The target is a DUF336-domain-containing protein from Morchella.

Target sequence: MASLIELEHQEQELQFSTFSSDVAWDLGVICRGLAQKHQKPVVIHIASSNSGQLLFHACSRPGTTPDNAFWVKRKQATVFRFGCSSYYMKKKMDSSLVAFETKYALSEGDYAANGGGFPIRVKGVEGTVAVVVISGLSQEEDHELAVEGIRQYLQGTKG

Starting minibinder: MVRVRLIARPGDGGLVDVKIYFLDDDGNPVAYLTIDIDADLSDYDRIAYEVYKELKKELPDEDIEIVELKIV

Folding the sequences together gives this model.
């Protein structure tokens, strides 16, 4: 079980040296491979903070639905709005006396404090440059898949 | 005695997203958490049981009463 402190460290440590559509492709392929270990169909989505420009979108296997796209959109919105993973936000709200939507005056249909969205950050660059979103598993599993995908990408580029 | 009110709704990946509201002595919610449950949304008994099991993991020494389960 990840604490808020552990999630903060995770988000600070998992930063890219550079980011481009080629990086998004390589990351997406890794995430799709990880997703295929699950029996359930999973959506992998990577988008730029530049108005959500699509950089990668794939299904791990047949059986995803349009509902996955609405979950992707809502998790992405949370990451871009708050600059943290959507699982971090879920955990932050679990320690709160006030519901996520009430605390931030949000429409529930536009945001989700549910794991699966993770910020893509580049060393030396302020802010979030993109997001990877996983949809189709439990919150914790969606989050950990994104994290493991980034870890594997970064380990491969370290040589 | 820990008293809770549950609101269940469709979750990601075909799971059930359950908001668990912890209640004070007057029945007002004072805190909440959300968990995922692998159940049919219409299966009230299964949802209640799975939530009870999860709460007992965190609160093993507490009596737990689910005073309401609403599906939205």
């Amino acid at each position: 079980m990840a604490s808020l402190i552990e999630l903060e460290h995770q988000e600070q440590e998992l930063q890219f040296s550079t980011f481009s559509s080629d990086v998004a492709w390589d990351l997406g392929v890794i995430c799709r491979g990880l997703a295929q270990k699950h029996q359930k169909p999973v959506v992998i989505h990577i988008a730029s903070s530049n108005s959500g420009q699509l950089l990668f979108h794939a299904c791990s296997r047949p059986g995803t639905t349009p509902d996955n796209a609405f979950w992707v959109k809502r998790k992405q919105a949370t990451v871009f709005r708050f600059g943290c993973s959507s699982y971090y936000m879920k955990k932050k709200m679990d320690s709160s006396l006030v519901a996520f939507e009430t605390k931030y005056a949000l429409s529930e249909g536009d945001y989700a404090a549910n794991g699966g969205g993770f910020p893509i950050r580049v060393k030396g660059v302020e802010g979030t440059v993109a997001v990877v979103v996983i949809s189709g598993l439990s919150q914790e599993e969606d989050h950990e898949l994104a994290v493991e995908g980034i870890r594997q990408y970064l380990q491969g580029t370290k040589g | 005695m820990v008293r809770v009110r549950l609101i269940a709704r469709p979750g990601d990946g075909g799971l059930v997203d359950v908001k668990i509201y912890f209640l004070d002595d007057d029945g007002n919610p004072v805190a909440y958490l959300t968990i995922d449950i692998d159940a049919d949304l219409s299966d009230y008994d299964r949802i209640a049981y799975e939530v009870y099991k999860e709460l007992k993991k965190e609160l093993p020494d507490e009596d737990i009463e689910i005073v309401e389960l609403k599906i939205v």

All structures and binding outcomes here are computed, not measured.

## Variant 1: D12E+D17N

Binder Asp12, on the first strand, forms a salt bridge with the target's Lys75, packs against Trp71 and hydrogen-bonds to Ser135 and the Gly136 backbone. Binder Asp17, on the second strand, grazes target Trp71 and Asn114. How does D12E+D17N compare with the starting parent sequence?

It ranks lower, with no reliable placement on the target. Glutamate keeps the charge but may reach too far for the same bonds, though D17N could also contribute.

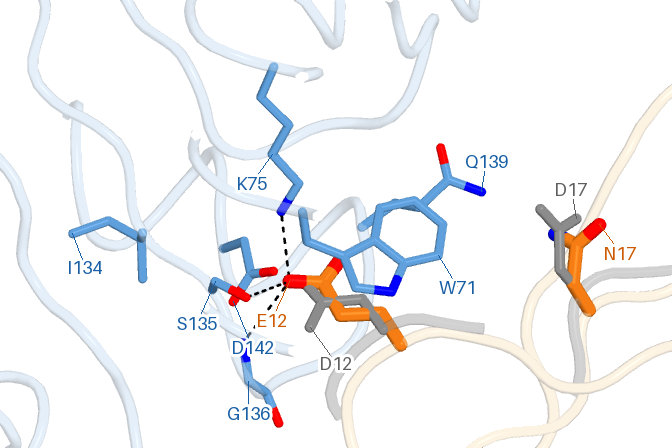
D12E+D17N near target Trp71, Lys75 and Ser135, with old side chains gray, new ones orange and target residues blue. These views use one predicted model apiece and draw its polar contacts as dashes; the text counts only contacts that most of the models share.

## Variant 2: A31K

On the binder's third strand, Ala31 only brushes the target's Ser96 and Leu97. What does A31K do?

It is predicted to strengthen binding and joins the parent sequence. Lys31 rests against target Ser95, while binder Tyr32 gains contact with target Leu97 and a hydrogen bond to the Val98 backbone. The longer side chain may help seat the strand along this target loop.

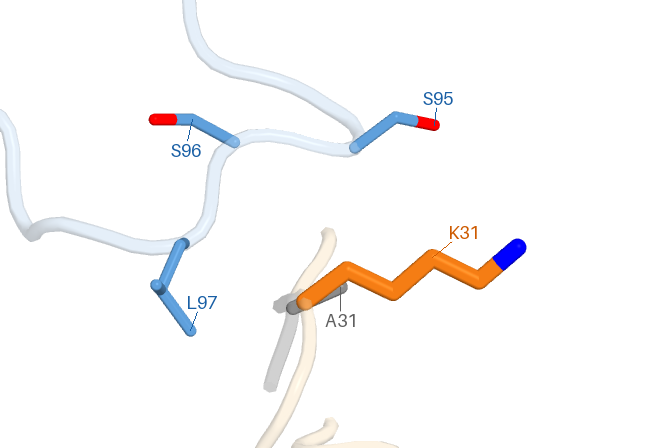
A31K beside target Ser95, Ser96 and Leu97.

## Variant 3: G13D

Gly13, in a binder loop, hydrogen-bonds through its backbone to the target's Lys40. How does G13D fare?

It comes out far behind in the prediction, and its position on the target is uncertain. An acid near a lysine looks attractive, but the loop probably needs glycine's small size or backbone freedom.

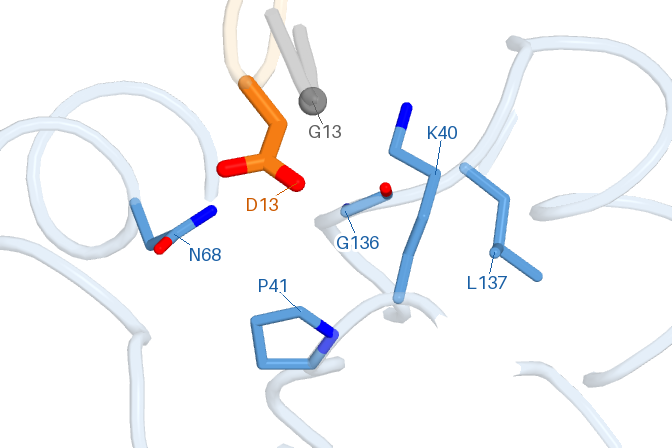
G13D with target Lys40, Asn68 and Gly136.

## Variant 4: D12V+L33S

Binder Asp12 pairs with target Lys75, and Leu33, on the binder's third strand, leans on target Asp94. What follows from D12V+L33S?

The variant ranks much worse and has no dependable bound arrangement. Valine cannot form aspartate's side-chain bonds, and serine offers less packing surface than leucine, so either change could be responsible.

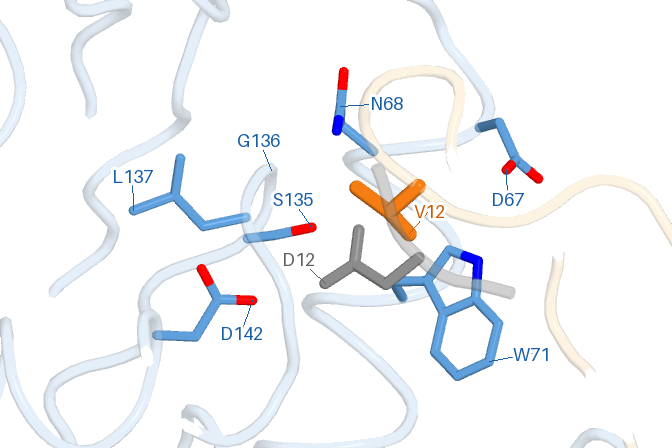
D12V with target Trp71, Ser135 and Gly136.

## Variant 5: D12F+L15V

Binder Asp12 bonds to target Ser135, while Leu15, on the binder's second strand, touches target Ser138. Where does D12F+L15V rank?

It ranks far lower, and the model cannot place it with confidence. Phenylalanine might stack on target Trp71 in principle, but it gives up the polar bonds. The shorter valine may also lose contact.

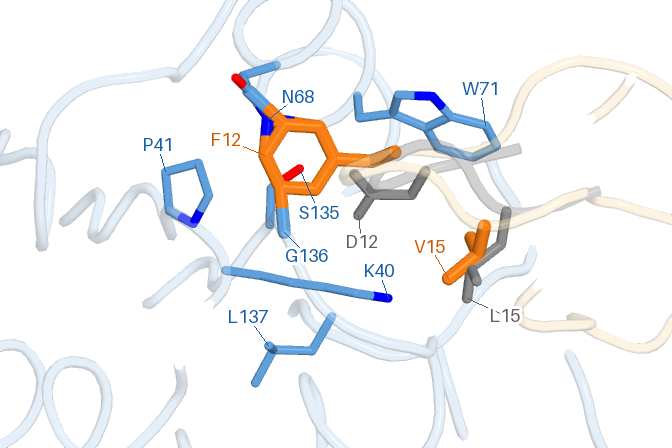
D12F+L15V near target Lys40, Trp71 and Ser135.

## Variant 6: G11L+D12K

Binder Gly11 skims the target's Trp71, next to the salt bridge between binder Asp12 and target Lys75. What is expected of G11L+D12K?

This is expected to be a much weaker binder, with no trustworthy fit. Reversing the charge would set lysine against lysine, and the added leucine may crowd the site.

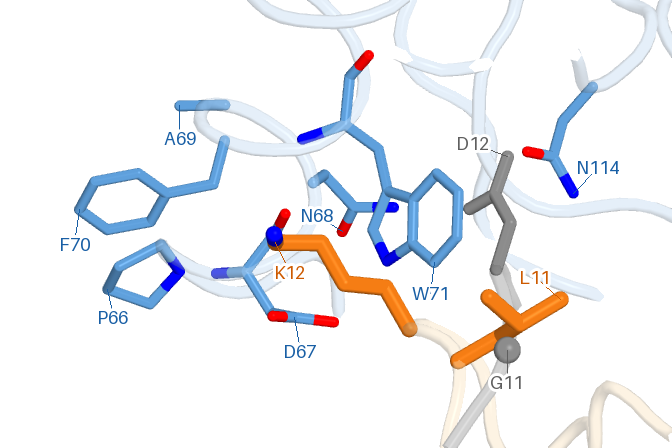
G11L+D12K laid onto the parent's pose, near target Asp67, Asn68 and Trp71.

## Variant 7: G11Q+D12L

Again, binder Gly11 and Asp12 both meet target Trp71, with Asp12 also making its polar bonds. How does G11Q+D12L compare?

The prediction puts it far behind, without a clear docking position. Leucine resembles aspartate in shape but has no charge, which suggests that shape is not enough. Glutamine's share in the result is unknown.

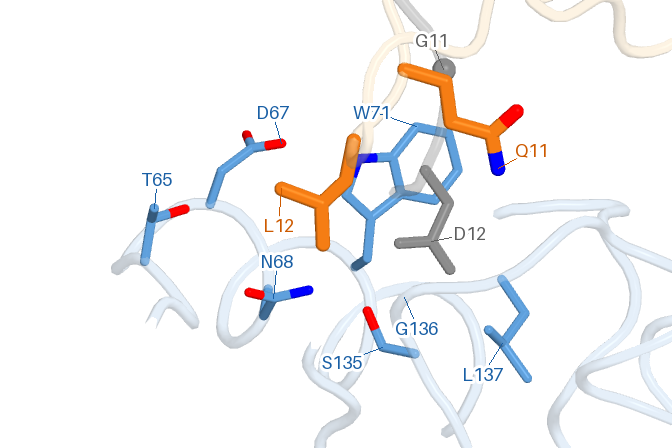
G11Q+D12L laid onto the parent's pose, near target Asn68, Trp71 and Ser135.

## Variant 8: K31E

Binder Lys31 lies against target Ser95. What happens with K31E?

The change is predicted to weaken binding. Glu31 only grazes target Ser96 and Leu97, and binder Tyr32 loses its packing on Leu97. A negative charge may be unwelcome near the target's Asp94, although Lys31 shows no salt bridge there.

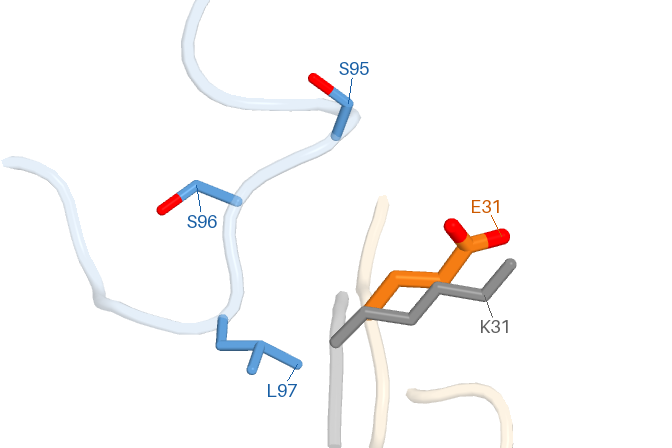
K31E beside target Ser95, Ser96 and Leu97.

## Variant 9: D12I+V30F

Binder Asp12 links to target Lys75 and Ser135, while Val30, on the binder's third strand, has only glancing contact with target Leu97. How does D12I+V30F rank?

It ranks much lower, and no convincing complex emerges. Whatever the phenylalanine might offer target Leu97, losing aspartate's bonds is the likelier explanation, in keeping with the earlier changes at binder position 12.

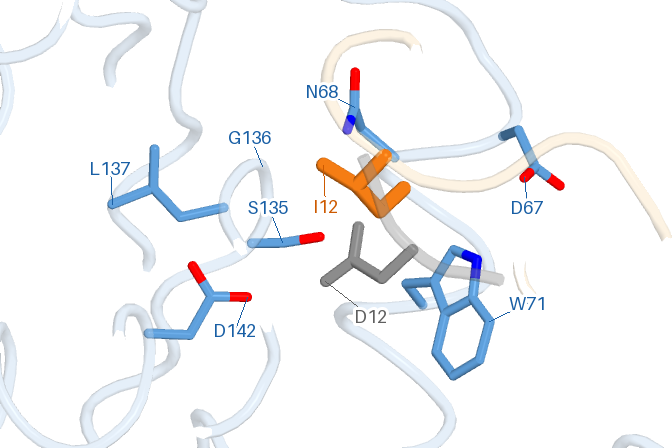
D12I with target Trp71, Ser135 and Asp142.

## Variant 10: G11V+K31H

Binder Gly11 lightly touches target Trp71, and binder Lys31 meets target Ser95. What does G11V+K31H bring?

It is predicted to weaken binding sharply. Val11 packs on target Trp71, and binder Asp12 and Thr34 gain contacts, but His31 makes no lasting contact. Binder Tyr32 loses its backbone hydrogen bonds to target Ser95 and Ser96, and binder Arg9 loses its salt bridge to target Glu108. Either change may have shifted the binder away from this loop.

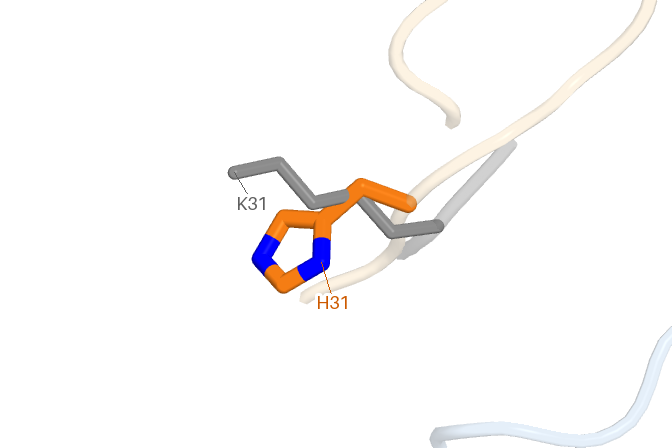
K31H with the old binder laid onto the new pose and no target residue close enough to draw.

## Variant 11: P10N+V30I

Binder Pro10, on the first strand, just reaches target Trp71, and binder Val30 just reaches target Leu97. How does P10N+V30I fare?

It ranks about level, so the parent sequence stays. Both new residues make the same faint contacts as the old ones, suggesting that these positions lie at the margin of the interface.

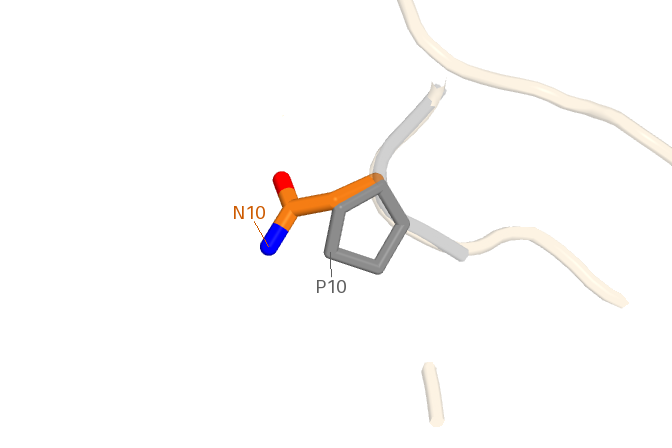
P10N, with no target residue close enough to draw.

## Variant 12: T34W

The backbone of Thr34, on the binder's third strand, hydrogen-bonds to the target's Lys90 and Asp94. What is the effect of T34W?

The variant comes out behind in the prediction. Trp34 packs against target Lys90, Met93 and Ala113 and bonds to the Ala113 backbone. However, the bond to target Asp94 disappears, as does the packing of binder Tyr32 on target Leu97. The large ring may gain its contacts by displacing the strand.

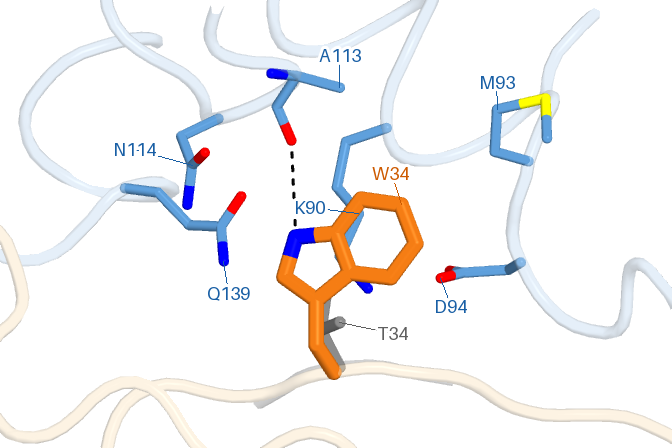
T34W among target Lys90, Met93, Asp94 and Ala113.

## Variant 13: D36Y

Asp36, on the binder's third strand, hydrogen-bonds to both the side chain and the backbone of target Gln139. Where does D36Y stand?

It ranks far worse, with its binding position unresolved. A bulky ring probably cannot reproduce the close polar fit of the short acid.

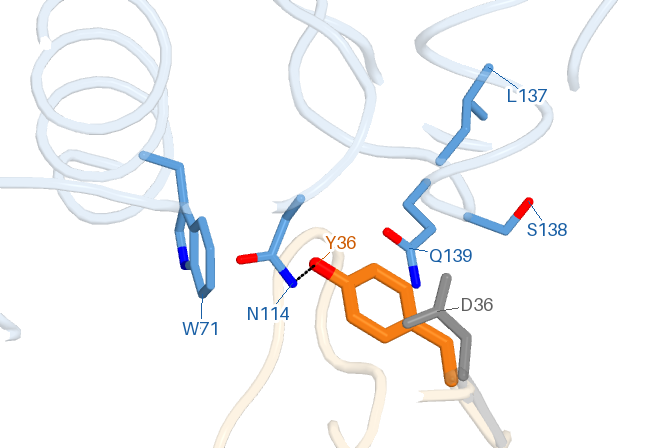
D36Y near target Leu137, Ser138 and Gln139.

## Variant 14: K31L+T34D

Binder Lys31 contacts target Ser95, and binder Thr34 makes backbone bonds to target Lys90 and Asp94. What is predicted for K31L+T34D?

It is expected to be a weaker binder. Leu31 still meets target Ser95, and Asp34 gains a hydrogen bond to target Gln139 but loses the one to Asp94. Binder Tyr32 also lets go of target Val98. Repulsion between the two aspartates is plausible, but neither change is tested alone.

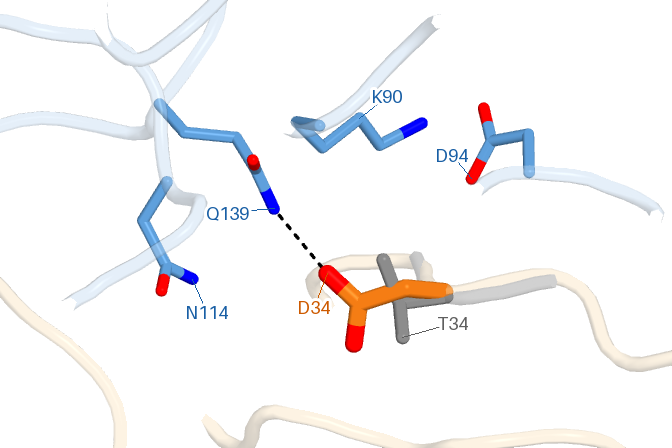
T34D with target Lys90, Asp94 and Gln139.

## Variant 15: D12H+Y32M

Binder Asp12 holds target Lys75. Binder Tyr32 lies along the target loop from Ser96 to Ala99 and hydrogen-bonds to its backbone. How does D12H+Y32M compare?

It falls far behind in the prediction and cannot be placed reliably. Histidine lacks the negative charge, and methionine lacks the ring and hydroxyl, so two separate anchors may be disturbed at once.

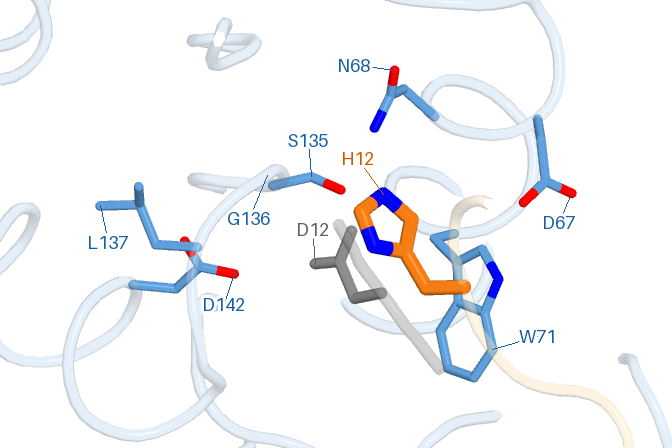
D12H with target Trp71, Ser135 and Gly136.

## Variant 16: L15Y+L33I

Binder Leu15 packs against target Ser138, and binder Leu33 against target Asp94. What comes of L15Y+L33I?

The pair ranks higher, and both changes enter the parent sequence. Tyr15 reaches target Lys40 and Leu137 as well as Ser138, while Ile33 keeps the Asp94 contact. The ring covers more surface, and branched isoleucine generally suits a strand, so either could help.

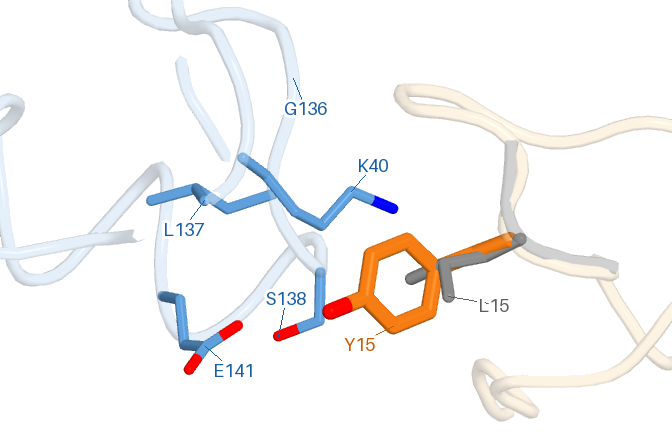
L15Y with target Lys40, Leu137 and Ser138.

## Variant 17: Y15L+K70E

Binder Tyr15 spans target Lys40, Leu137 and Ser138, whereas Lys70, on the binder's fifth strand, has no consistent target contact. How does Y15L+K70E rank?

It ranks about the same, and the parent sequence is retained. Leu15 touches only target Ser138, and Glu70 stays clear of the target. Unless K70E offsets a loss, the tyrosine adds little, which hints that Ile33 contributes to the previous gain.

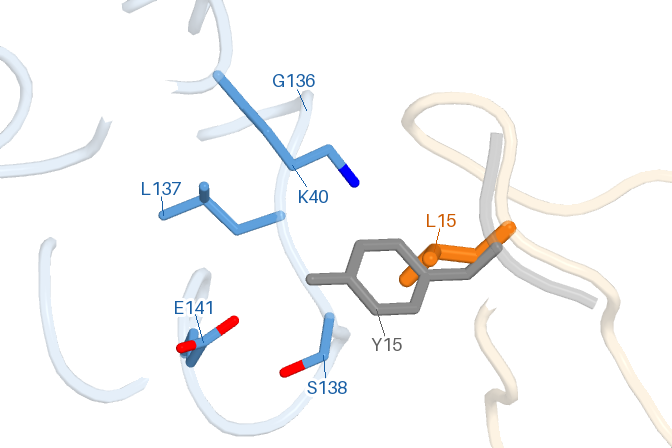
Y15L with target Lys40, Leu137 and Ser138.

## Variant 18: K31A+D36E

Binder Lys31 sits on target Ser95, while binder Asp36 packs against target Ser138 and Gln139 and bonds to the latter. What does K31A+D36E do?

These changes are predicted to weaken binding. Ala31 still contacts target Ser95, but Glu36 keeps only the hydrogen bond to the Gln139 backbone. Binder Tyr15 loses target Lys40, though binder Tyr32 gains a bond to the target's Phe100 backbone. Undoing A31K could explain the drop, and glutamate's extra length may add to it.

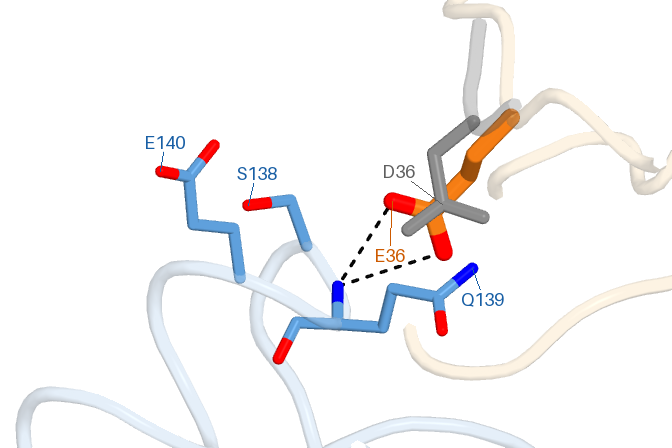
D36E with target Ser138, Gln139 and Glu140.

## Variant 19: Y15L+D38Y

Binder Tyr15 touches target Lys40, Leu137 and Ser138, while Asp38, in a binder loop, makes no sustained target contact. How does Y15L+D38Y fare?

It comes out ahead in the prediction and becomes the parent sequence. Leu15 retains target Leu137 and Ser138. Tyr38 packs on target Lys40 and hydrogen-bonds to Glu141 and the Ser138 backbone, although binder Asp36 loses its bond to the Gln139 side chain. Since Y15L makes little apparent difference alongside K70E, Tyr38 is the likely source of the gain.

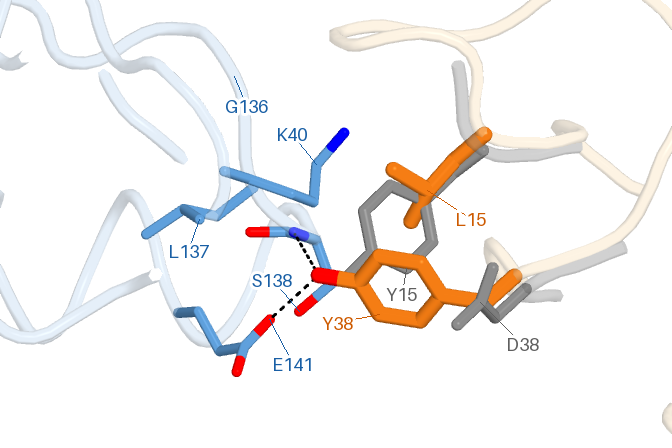
Y15L+D38Y with target Lys40, Ser138 and Glu141.

## The resulting design

The best design carries A31K+L33I+D38Y, with position 15 back to leucine. It ranks far higher than the start, and its interface is predicted with confidence.

Final sequence: MVRVRLIARPGDGGLVDVKIYFLDDDGNPVKYITIDIYADLSDYDRIAYEVYKELKKELPDEDIEIVELKIV

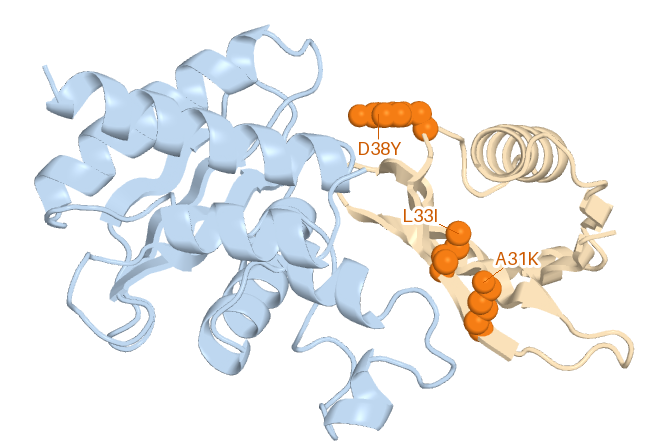
The final complex, with the target pale blue, the binder pale orange and side chains that differ from the start as orange spheres.

## What this target wants

The predictions favor a short acid at binder position 12, facing the target's Trp71, Lys75 and Ser135, followed by glycine at 13. Every variant that replaces Asp12 ranks worse, though each also carries a second change.

Along the binder's third strand, they favor Lys31, Tyr32, a hydrophobic residue such as isoleucine at 33, and Thr34. Together these hold the target's Lys90 and the loop from Asp94 to Val98, relying substantially on backbone hydrogen bonds.

Around the target's Lys40 and the stretch from Leu137 to Glu141, they favor a compact Asp36 and a tyrosine at binder position 38, where it can both pack and hydrogen-bond. Binder position 15 accepts leucine or tyrosine.

The predictions argue against replacing binder Asp12, putting an acid at 13 or 31, or adding a large ring at 34 or 36. New contacts appear to help most when they leave the existing anchors in place.